The target is a bacterial integrase core domain protein.

Target sequence: MKEESLVVKIRRRRKYNSYQGELSMAPENLFNRDFHADKPNEKWLTDITEFSIPSGKGYLSPAIDCFDGMPVSWRMGVSPNANLVNAMLRDAVNTLDPEEKAMIHSDRGCHYQWPEWIKIVNDAGLTRSMSRKGCSPDNAACEGFFGHLKNEMFYNRSWEGCSIAELKCEIDSYIRWYCTDRIKSTLGGLSPLQHRKELGVAV

Starting binder sequence: NEEEEEEERKRFIKQMELMLEMQEEKVKELGSEEAEKLYKEFYKDMEKVAKAGLDVDDAEDAADEIFQKFMDEVEDVEEERQQ

Here is the predicted structure of the unmutated complex.
Amino acid sequence: MKEESLVVKIRRRRKYNSYQGELSMAPENLFNRDFHADKPNEKWLTDITEFSIPSGKGYLSPAIDCFDGMPVSWRMGVSPNANLVNAMLRDAVNTLDPEEKAMIHSDRGCHYQWPEWIKIVNDAGLTRSMSRKGCSPDNAACEGFFGHLKNEMFYNRSWEGCSIAELKCEIDSYIRWYCTDRIKSTLGGLSPLQHRKELGVAV
Amino acid sequence: NEEEEEEERKRFIKQMELMLEMQEEKVKELGSEEAEKLYKEFYKDMEKVAKAGLDVDDAEDAADEIFQKFMDEVEDVEEERQQ
């Protein structure tokens, strides 16, 4: 096991291929401030939020459905990296019927731009959408969800002496309760899962 | 085991190679000497990560930091050109 030079491998494999695509490092903002969805799995929003406690930092990556604000998948980790968001996305894709082709919207973080993220999206037939730099009410559903989670579960208590693993357990419990029991006025006094059940959507 | 670690390493190196190719093409389409200089530094930084003997998790973390820095710098170049 010797000198595996990245430079040597790249030089050997390089053929100069020009693609005539847009140089923008990210896809266009396809949401264009339109967060309305008529049914589940048309429009998803994703973002990462940080939780700081005395013992360290935790990160939450969910996919939030614009139809009803439901987190269709979520992952927690100690680094806001590609592995975290890829795992979350694989879980989200696994919830789809084969004909469902969601659009997924994110900010411009590098973790949404690694080839594996793009491959997962493309293999599932989904569409990428990204915010423009420096301006974004485009992530309102994630901001709303994170706000509820943090105000209702996180900010009003002490985390002294708690581990990151305990924090993850509390977040997981909150999100499950959010889906099954937390009543939302925009859903006629039903939780996200209650509302989907009433509509006859697979739960 | 050593086989699983080697397969993880191969996958990571492949991702780095694909990402570097993608970014080189995007930088060339931009047509900016400044962006090309940023890409050369980015390439060198990624090469150091690949050669550092880090375990895969640490190498991935380092690569994320380098990639984010590069994208931020190129976006600054893009913004200046639009003005």

Every structure and effect described here came from computational prediction, and none was measured.

## Trial 1: Glu60Thr/Asp64Ala

The Glu60Thr/Asp64Ala variant showed a large loss in predicted affinity against the starting design, which remained the running best. In the binder's third helix, Glu60 had hydrogen bonded to target Asn83, while Asp64 had touched Asn81 and hydrogen bonded to Trp114. Thr60 merely rested against Asn81, Ala64 grazed Cys110, and the neighboring binder Ala63 left Trp114. Alanine's side chain cannot accept a hydrogen bond, a plausible cost, although either mutation could have contributed.

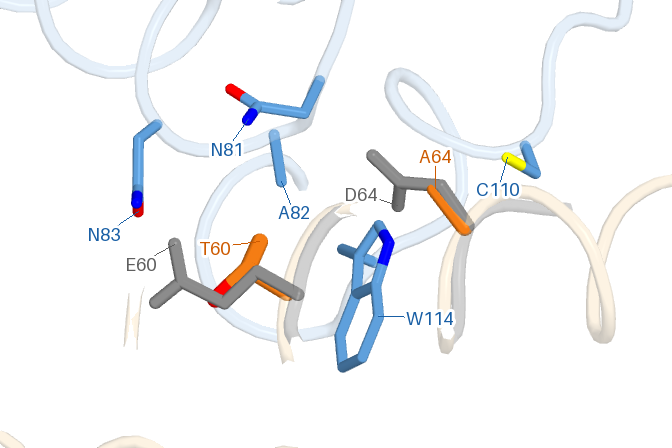
Glu60Thr/Asp64Ala near target Asn81, Asn83 and Trp114, with old side chains gray, new ones orange and target residues blue. Only one of the repeated predictions is pictured each time, with dashes for its possible hydrogen bonds; the discussion ignores those that don't recur across predictions.

## Trial 2: Gln15His/Tyr43Trp

Gln15His/Tyr43Trp made predicted binding much weaker. Gln15, in the binder's first helix, had lain against target Trp114 and Glu116 and hydrogen bonded to the Glu116 backbone. Histidine only brushed Trp114, perhaps because its rigid ring could not follow the same path. In the second helix, Trp43 also lost the tyrosine's contact with target Val7.

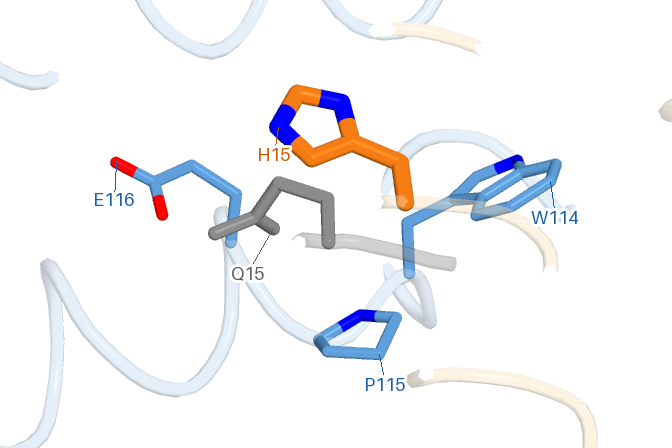
Gln15His beside target Trp114, Pro115 and Glu116.

## Trial 3: Glu17Tyr/Phe67Arg

Between the running best and Glu17Tyr/Phe67Arg, the prediction favored neither. Binder Phe67, in the third helix, had nestled against target Cys110, Gln113 and Trp114. Arginine traded that packing for a hydrogen bond to Gln113, and Tyr17 lost faint contacts with target Leu6 and Ile10. The binder docked differently, so the tie did not show that arginine suited the original site.

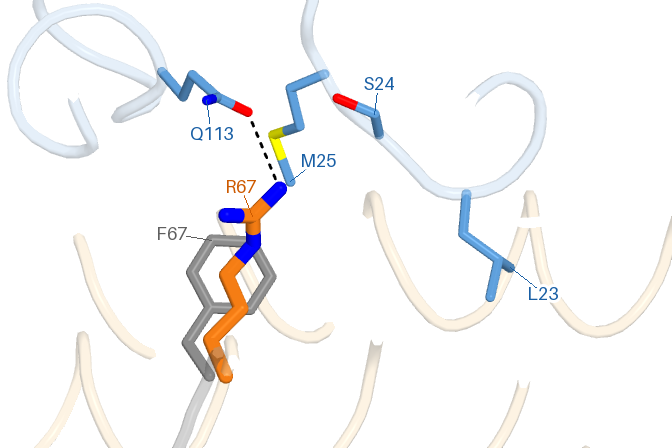
Phe67Arg near target Met25 and Gln113, with the old binder superimposed on the new pose.

## Trial 4: Lys26Arg/Phe67Tyr

Carrying Lys26Arg/Phe67Tyr, the binder was predicted to bind worse than the running best. Position 26 stayed marginal. Tyr67 kept target Cys110 and Gln113, reached Met25 and hydrogen bonded to Gln113, but left Trp114. As the pose shifted, binder Glu60 and Gln68 lost their hydrogen bonds to target Asn83 and the Cys110 backbone. Accommodating the hydroxyl may have cost more than it returned.

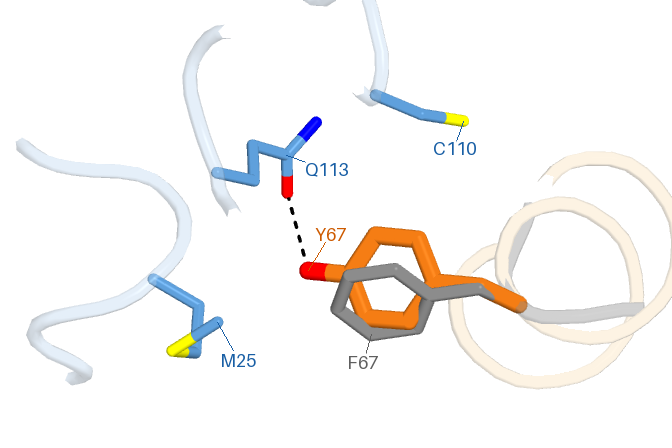
Phe67Tyr among target Met25, Cys110 and Gln113, with the old binder superimposed on the new pose.

## Trial 5: Gln15Leu/Lys28Met

Gln15Leu/Lys28Met brought a steep drop in predicted affinity. The variant could not be placed reliably, so its contacts were unknown. Binder Lys28 had made no lasting contact, which pointed to position 15, where a leucine side chain could not hydrogen bond to the backbone of target Glu116.

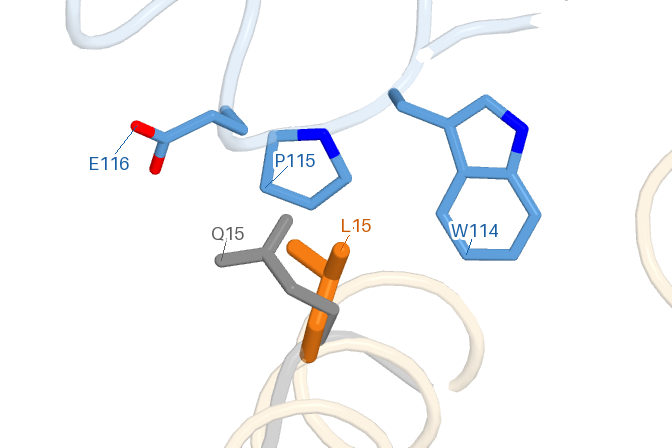
Gln15Leu near target Trp114, Pro115 and Glu116, with the variant superimposed on the earlier pose.

## Trial 6: Lys14Ala/Glu25Trp

Lys14Ala/Glu25Trp weakened predicted binding. Both sites lay in the binder's first helix, where position 14 stayed clear of the target. Glu25 had leaned on target Tyr19, but tryptophan only skimmed Gln20. The larger ring apparently found nowhere to settle, and new contacts from binder Glu17 and Glu21 did not compensate.

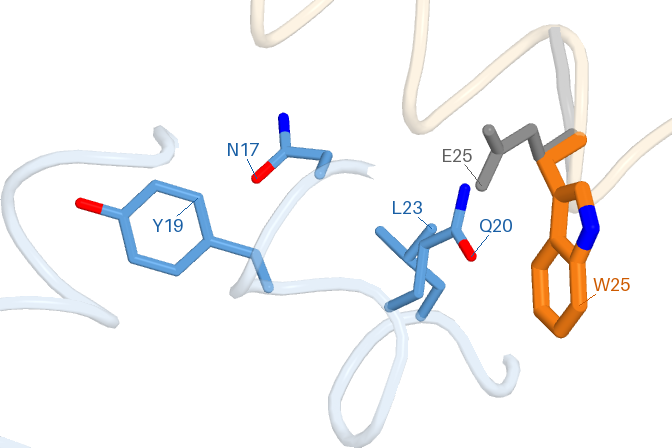
Glu25Trp near target Tyr19 and Gln20.

## Trial 7: Glu17Asp/Tyr43Met

Neither the running best nor Glu17Asp/Tyr43Met was the better predicted binder. In a shifted pose, binder Asp17 met target Lys9 and hydrogen bonded to the Ile10 backbone, while Met43 gave up Val7 and scarcely reached Ile10. These changes may have cancelled, or this patch may have mattered little.

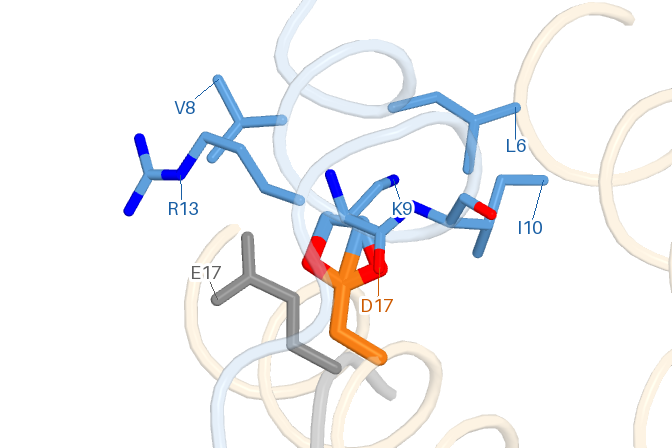
Glu17Asp near target Lys9 and Ile10.

## Trial 8: Gln15Trp/Glu78Ile

With Gln15Trp/Glu78Ile, the binder was expected to bind far worse than the running best, and no trustworthy pose emerged. Binder Glu78 had no stable contact to lose. The likelier cause was replacing the slender Gln15 with a bulky ring beside target Trp114 and Glu116.

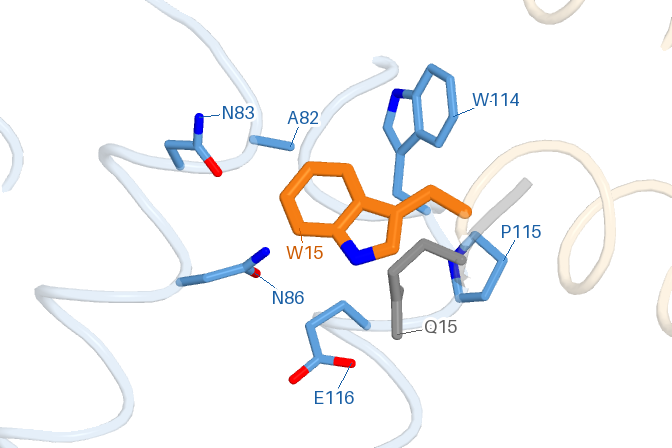
Gln15Trp near target Trp114, Pro115 and Glu116.

## Trial 9: Lys26Arg/Leu30Lys

The Lys26Arg/Leu30Lys variant showed essentially no change in predicted affinity. Binder Lys26 had only grazed target Ser24, and neither new side chain held a contact. Tolerance of Arg26 here suggested that Phe67Tyr had caused the loss in trial 4.

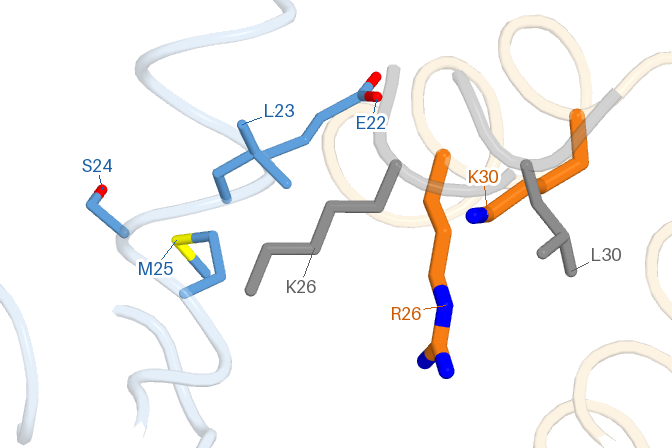
Lys26Arg/Leu30Lys with target Leu23, Ser24 and Met25.

## Trial 10: Glu29Lys/Met71Leu

Glu29Lys/Met71Leu made predicted binding much stronger and became the running best. In the binder's third helix, Leu71 packed against target Cys110 and Gln113, just as methionine had. Lys29 lost a faint contact with target Tyr19, and the shifted pose broke the salt bridge from binder Glu79 to target Lys133. These contacts did not explain the gain. Less flexible than methionine, leucine may have paid less to settle into place, but the charge reversal at position 29 could also have helped.

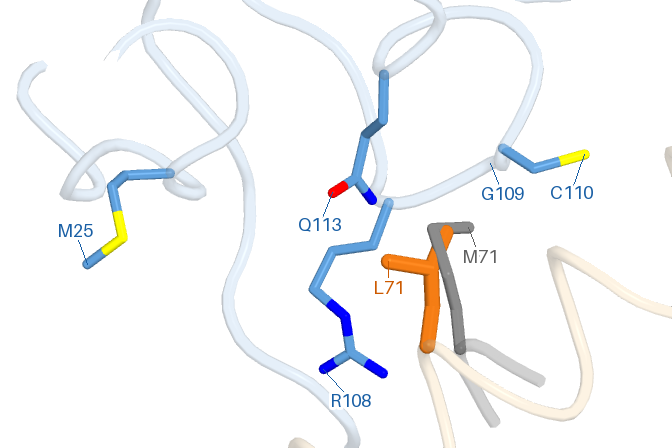
Met71Leu beside target Cys110 and Gln113.

## Trial 11: Arg9Thr/Leu71Phe

Of the new running best and Arg9Thr/Leu71Phe, the running best was by far the better predicted binder. Binder position 9 stayed off the interface. Phe71 kept target Gln113 but lost Cys110, even as the Glu79 salt bridge to target Lys133 returned. The site seemed to suit an aliphatic chain better than a broad, flat ring.

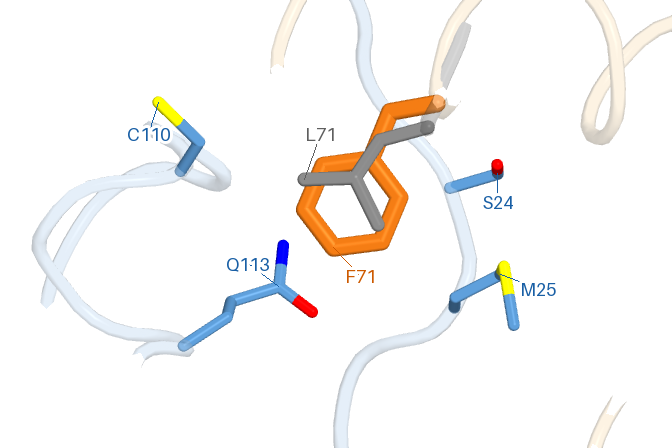
Leu71Phe near target Cys110 and Gln113, with the old binder superimposed on the new pose.

## Trial 12: Gln15Glu/Glu21Gly

Carrying Gln15Glu/Glu21Gly, the binder was predicted to bind much worse, and its placement was uncertain. Glutamate resembles glutamine in shape but would bring negative charge toward target Glu116. Binder Glu21 had made no regular contact, yet glycine could have destabilized the first helix, so the cause was ambiguous.

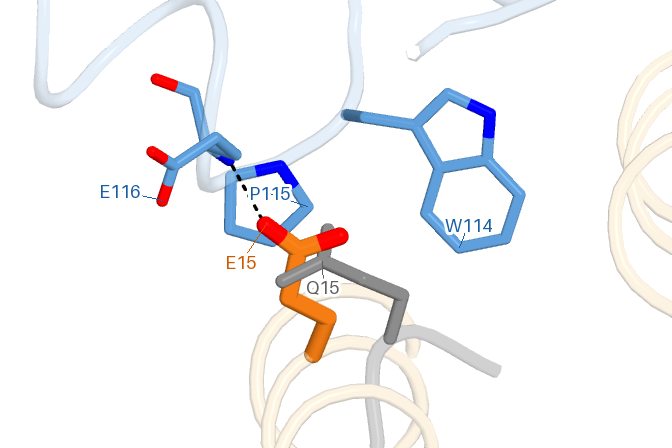
Gln15Glu near target Trp114, Pro115 and Glu116.

## Trial 13: Glu24Lys/Glu47Lys

Glu24Lys/Glu47Lys left computed affinity about the same. Neither binder position consistently touched the target before or after, which probably explained why two charge reversals were tolerated.

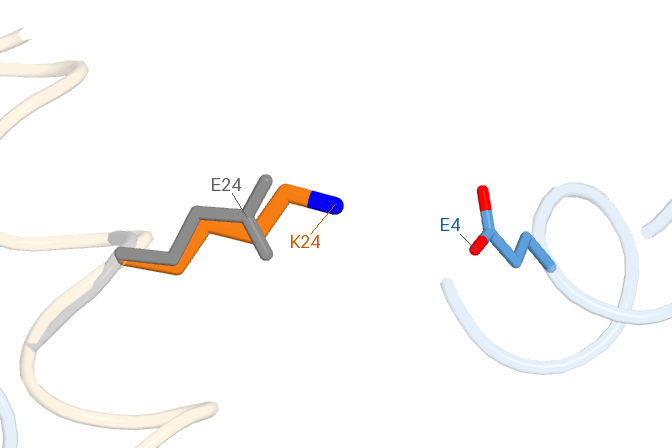
Glu24Lys and target Glu4, with the old binder superimposed on the new pose.

## Trial 14: Asp57Glu/Glu60Gln

Asp57Glu/Glu60Gln strengthened predicted binding and was carried forward alongside Glu29Lys/Met71Leu. In the binder's third helix, Gln60 exchanged a hydrogen bond to target Asn83 for packing against both Asn81 and Asn83, which the longer Glu57 now just reached. In the shifted pose, binder Asp61 hydrogen bonded to Asn81, and Asp64 to the backbone of target Ala82. A neutral amide among these acidic binder residues may have let the helix seat better, though neither mutation was tested alone.

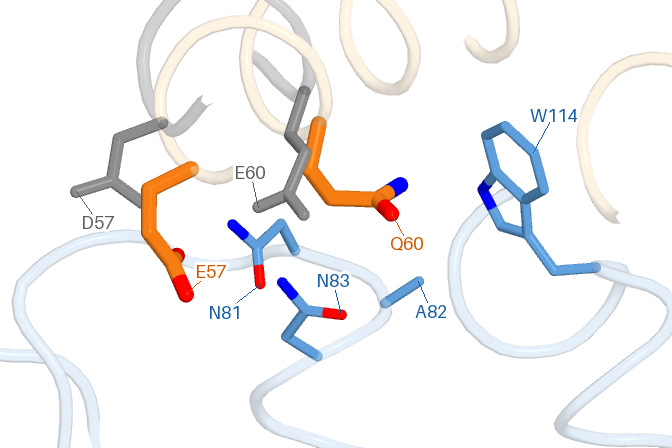
Asp57Glu/Glu60Gln beside target Asn81, Ala82 and Asn83.

## Trial 15: Glu21Lys/Glu75Asp

The prediction could not separate Glu21Lys/Glu75Asp from the running best. Binder position 21 remained out of contact. The shorter Asp75 lost a backbone hydrogen bond with target Lys133 but still touched it and kept the salt bridge to Arg108, suggesting that charge mattered more than length.

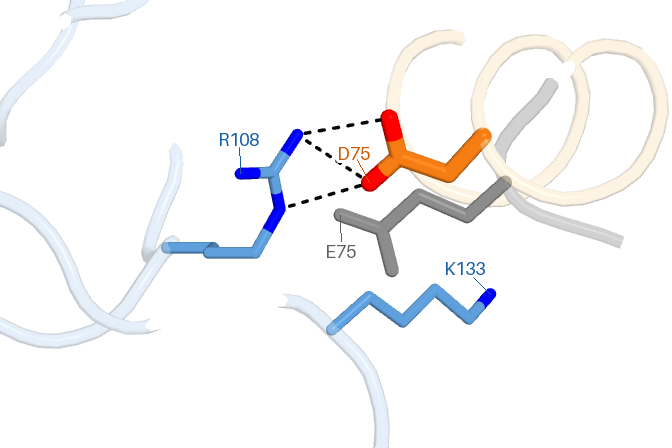
Glu75Asp with target Arg108 and Lys133.

## Trial 16: Gln15Glu/Glu78Leu

With Gln15Glu/Glu78Leu, the binder was expected to bind far worse than the running best. Binder Glu15 retained glutamine's packing on target Trp114, Pro115 and Glu116, and even the backbone hydrogen bond, but sat close to the like charge of Glu116. Repulsion would fit both this result and trial 12. However, Leu78 also removed a salt bridge that binder Glu78 had by then formed with target Lys133.

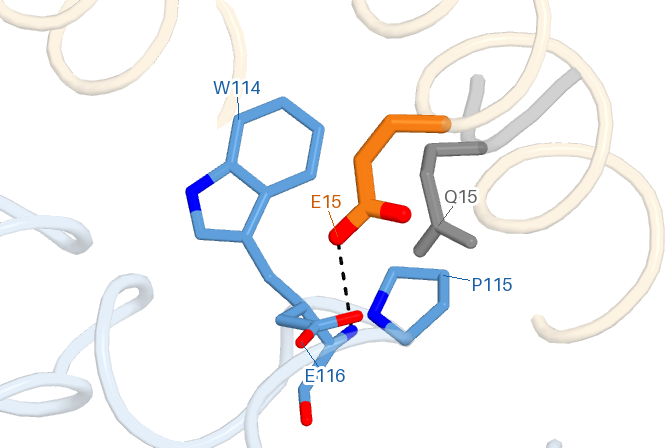
Gln15Glu beside target Trp114, Pro115 and Glu116.

## Trial 17: Glu5Asp/Asp61Asn

The Glu5Asp/Asp61Asn variant had about the same predicted affinity as the running best. Binder position 5 stayed clear of the target. Asn61 preserved the aspartate's hydrogen bonds to target Ser79 and Asn81, so these neutral partners apparently did not require a charge.

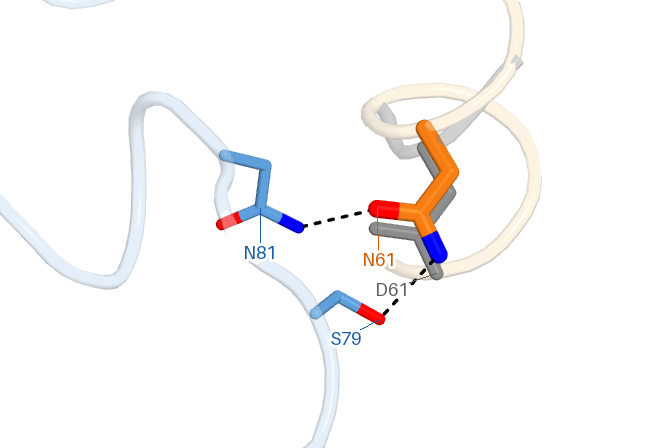
Asp61Asn with target Ser79 and Asn81.

## Trial 18: Ala52Phe/Glu79Gln

Ala52Phe/Glu79Gln made little difference to predicted binding. Phe52, in the binder's second helix, gained contact with target Leu6, while Gln79 loosened the contact with target Lys133. Both effects may have been small, or they may have offset each other.

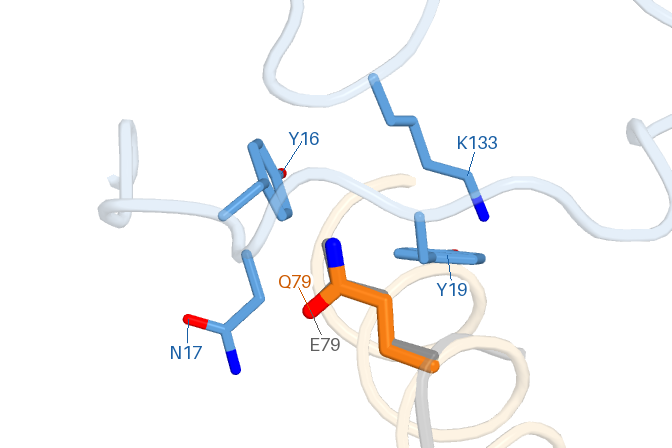
Glu79Gln with target Tyr19 and Lys133, and the old binder superimposed on the new pose.

## What the target wants

The best design overall came from trial 14 and carried Glu29Lys/Asp57Glu/Glu60Gln/Met71Leu. It was predicted to bind far better than the starting design, with a confidently modelled interface.

Final binder sequence: NEEEEEEERKRFIKQMELMLEMQEEKVKKLGSEEAEKLYKEFYKDMEKVAKAGLDVEDAQDAADEIFQKFLDEVEDVEEERQQ

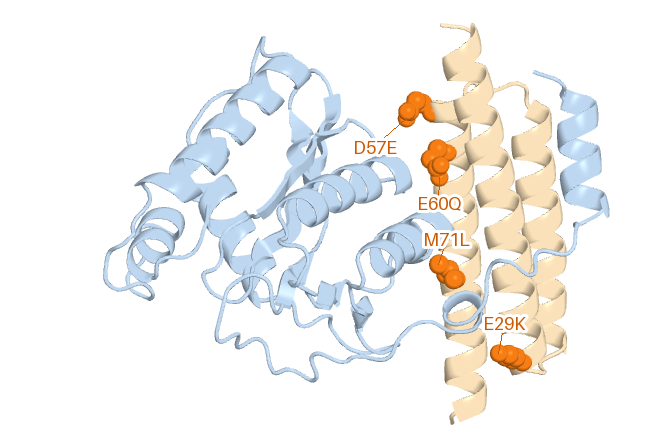
The final complex, with the target pale blue, the binder pale orange and the side chains that differ from the start shown as orange spheres.

The predictions favored a binder that gripped the target around Trp114 with its first and third helices. Binder position 15 called for glutamine, slim and neutral, hydrogen bonding to the target's Glu116 backbone. Every variant with histidine, leucine, tryptophan or glutamate there fared far worse, though each carried a second mutation. Nearby, binder Leu18 and Met19 supplied hydrophobic contact with target Pro115.

On the third helix, the predictions favored Phe67 and Leu71 against target Cys110 and Gln113, with Gln68 bonding to the Cys110 backbone. Tyrosine at 67 and phenylalanine at 71 looked best avoided. The target's Ser79 to Asn83 stretch suited polar binder residues: glutamine at 60, introduced with Glu57, aspartate or asparagine at 61, and aspartate rather than alanine at 64, where it also bonded to Trp114. Target Arg108 and Lys133 paired with acidic residues at binder positions 75 and 78, with either acid serving at 75. Changes away from these patches were often tolerated, but extra bulk or a new contact alone was no guarantee of better predicted binding.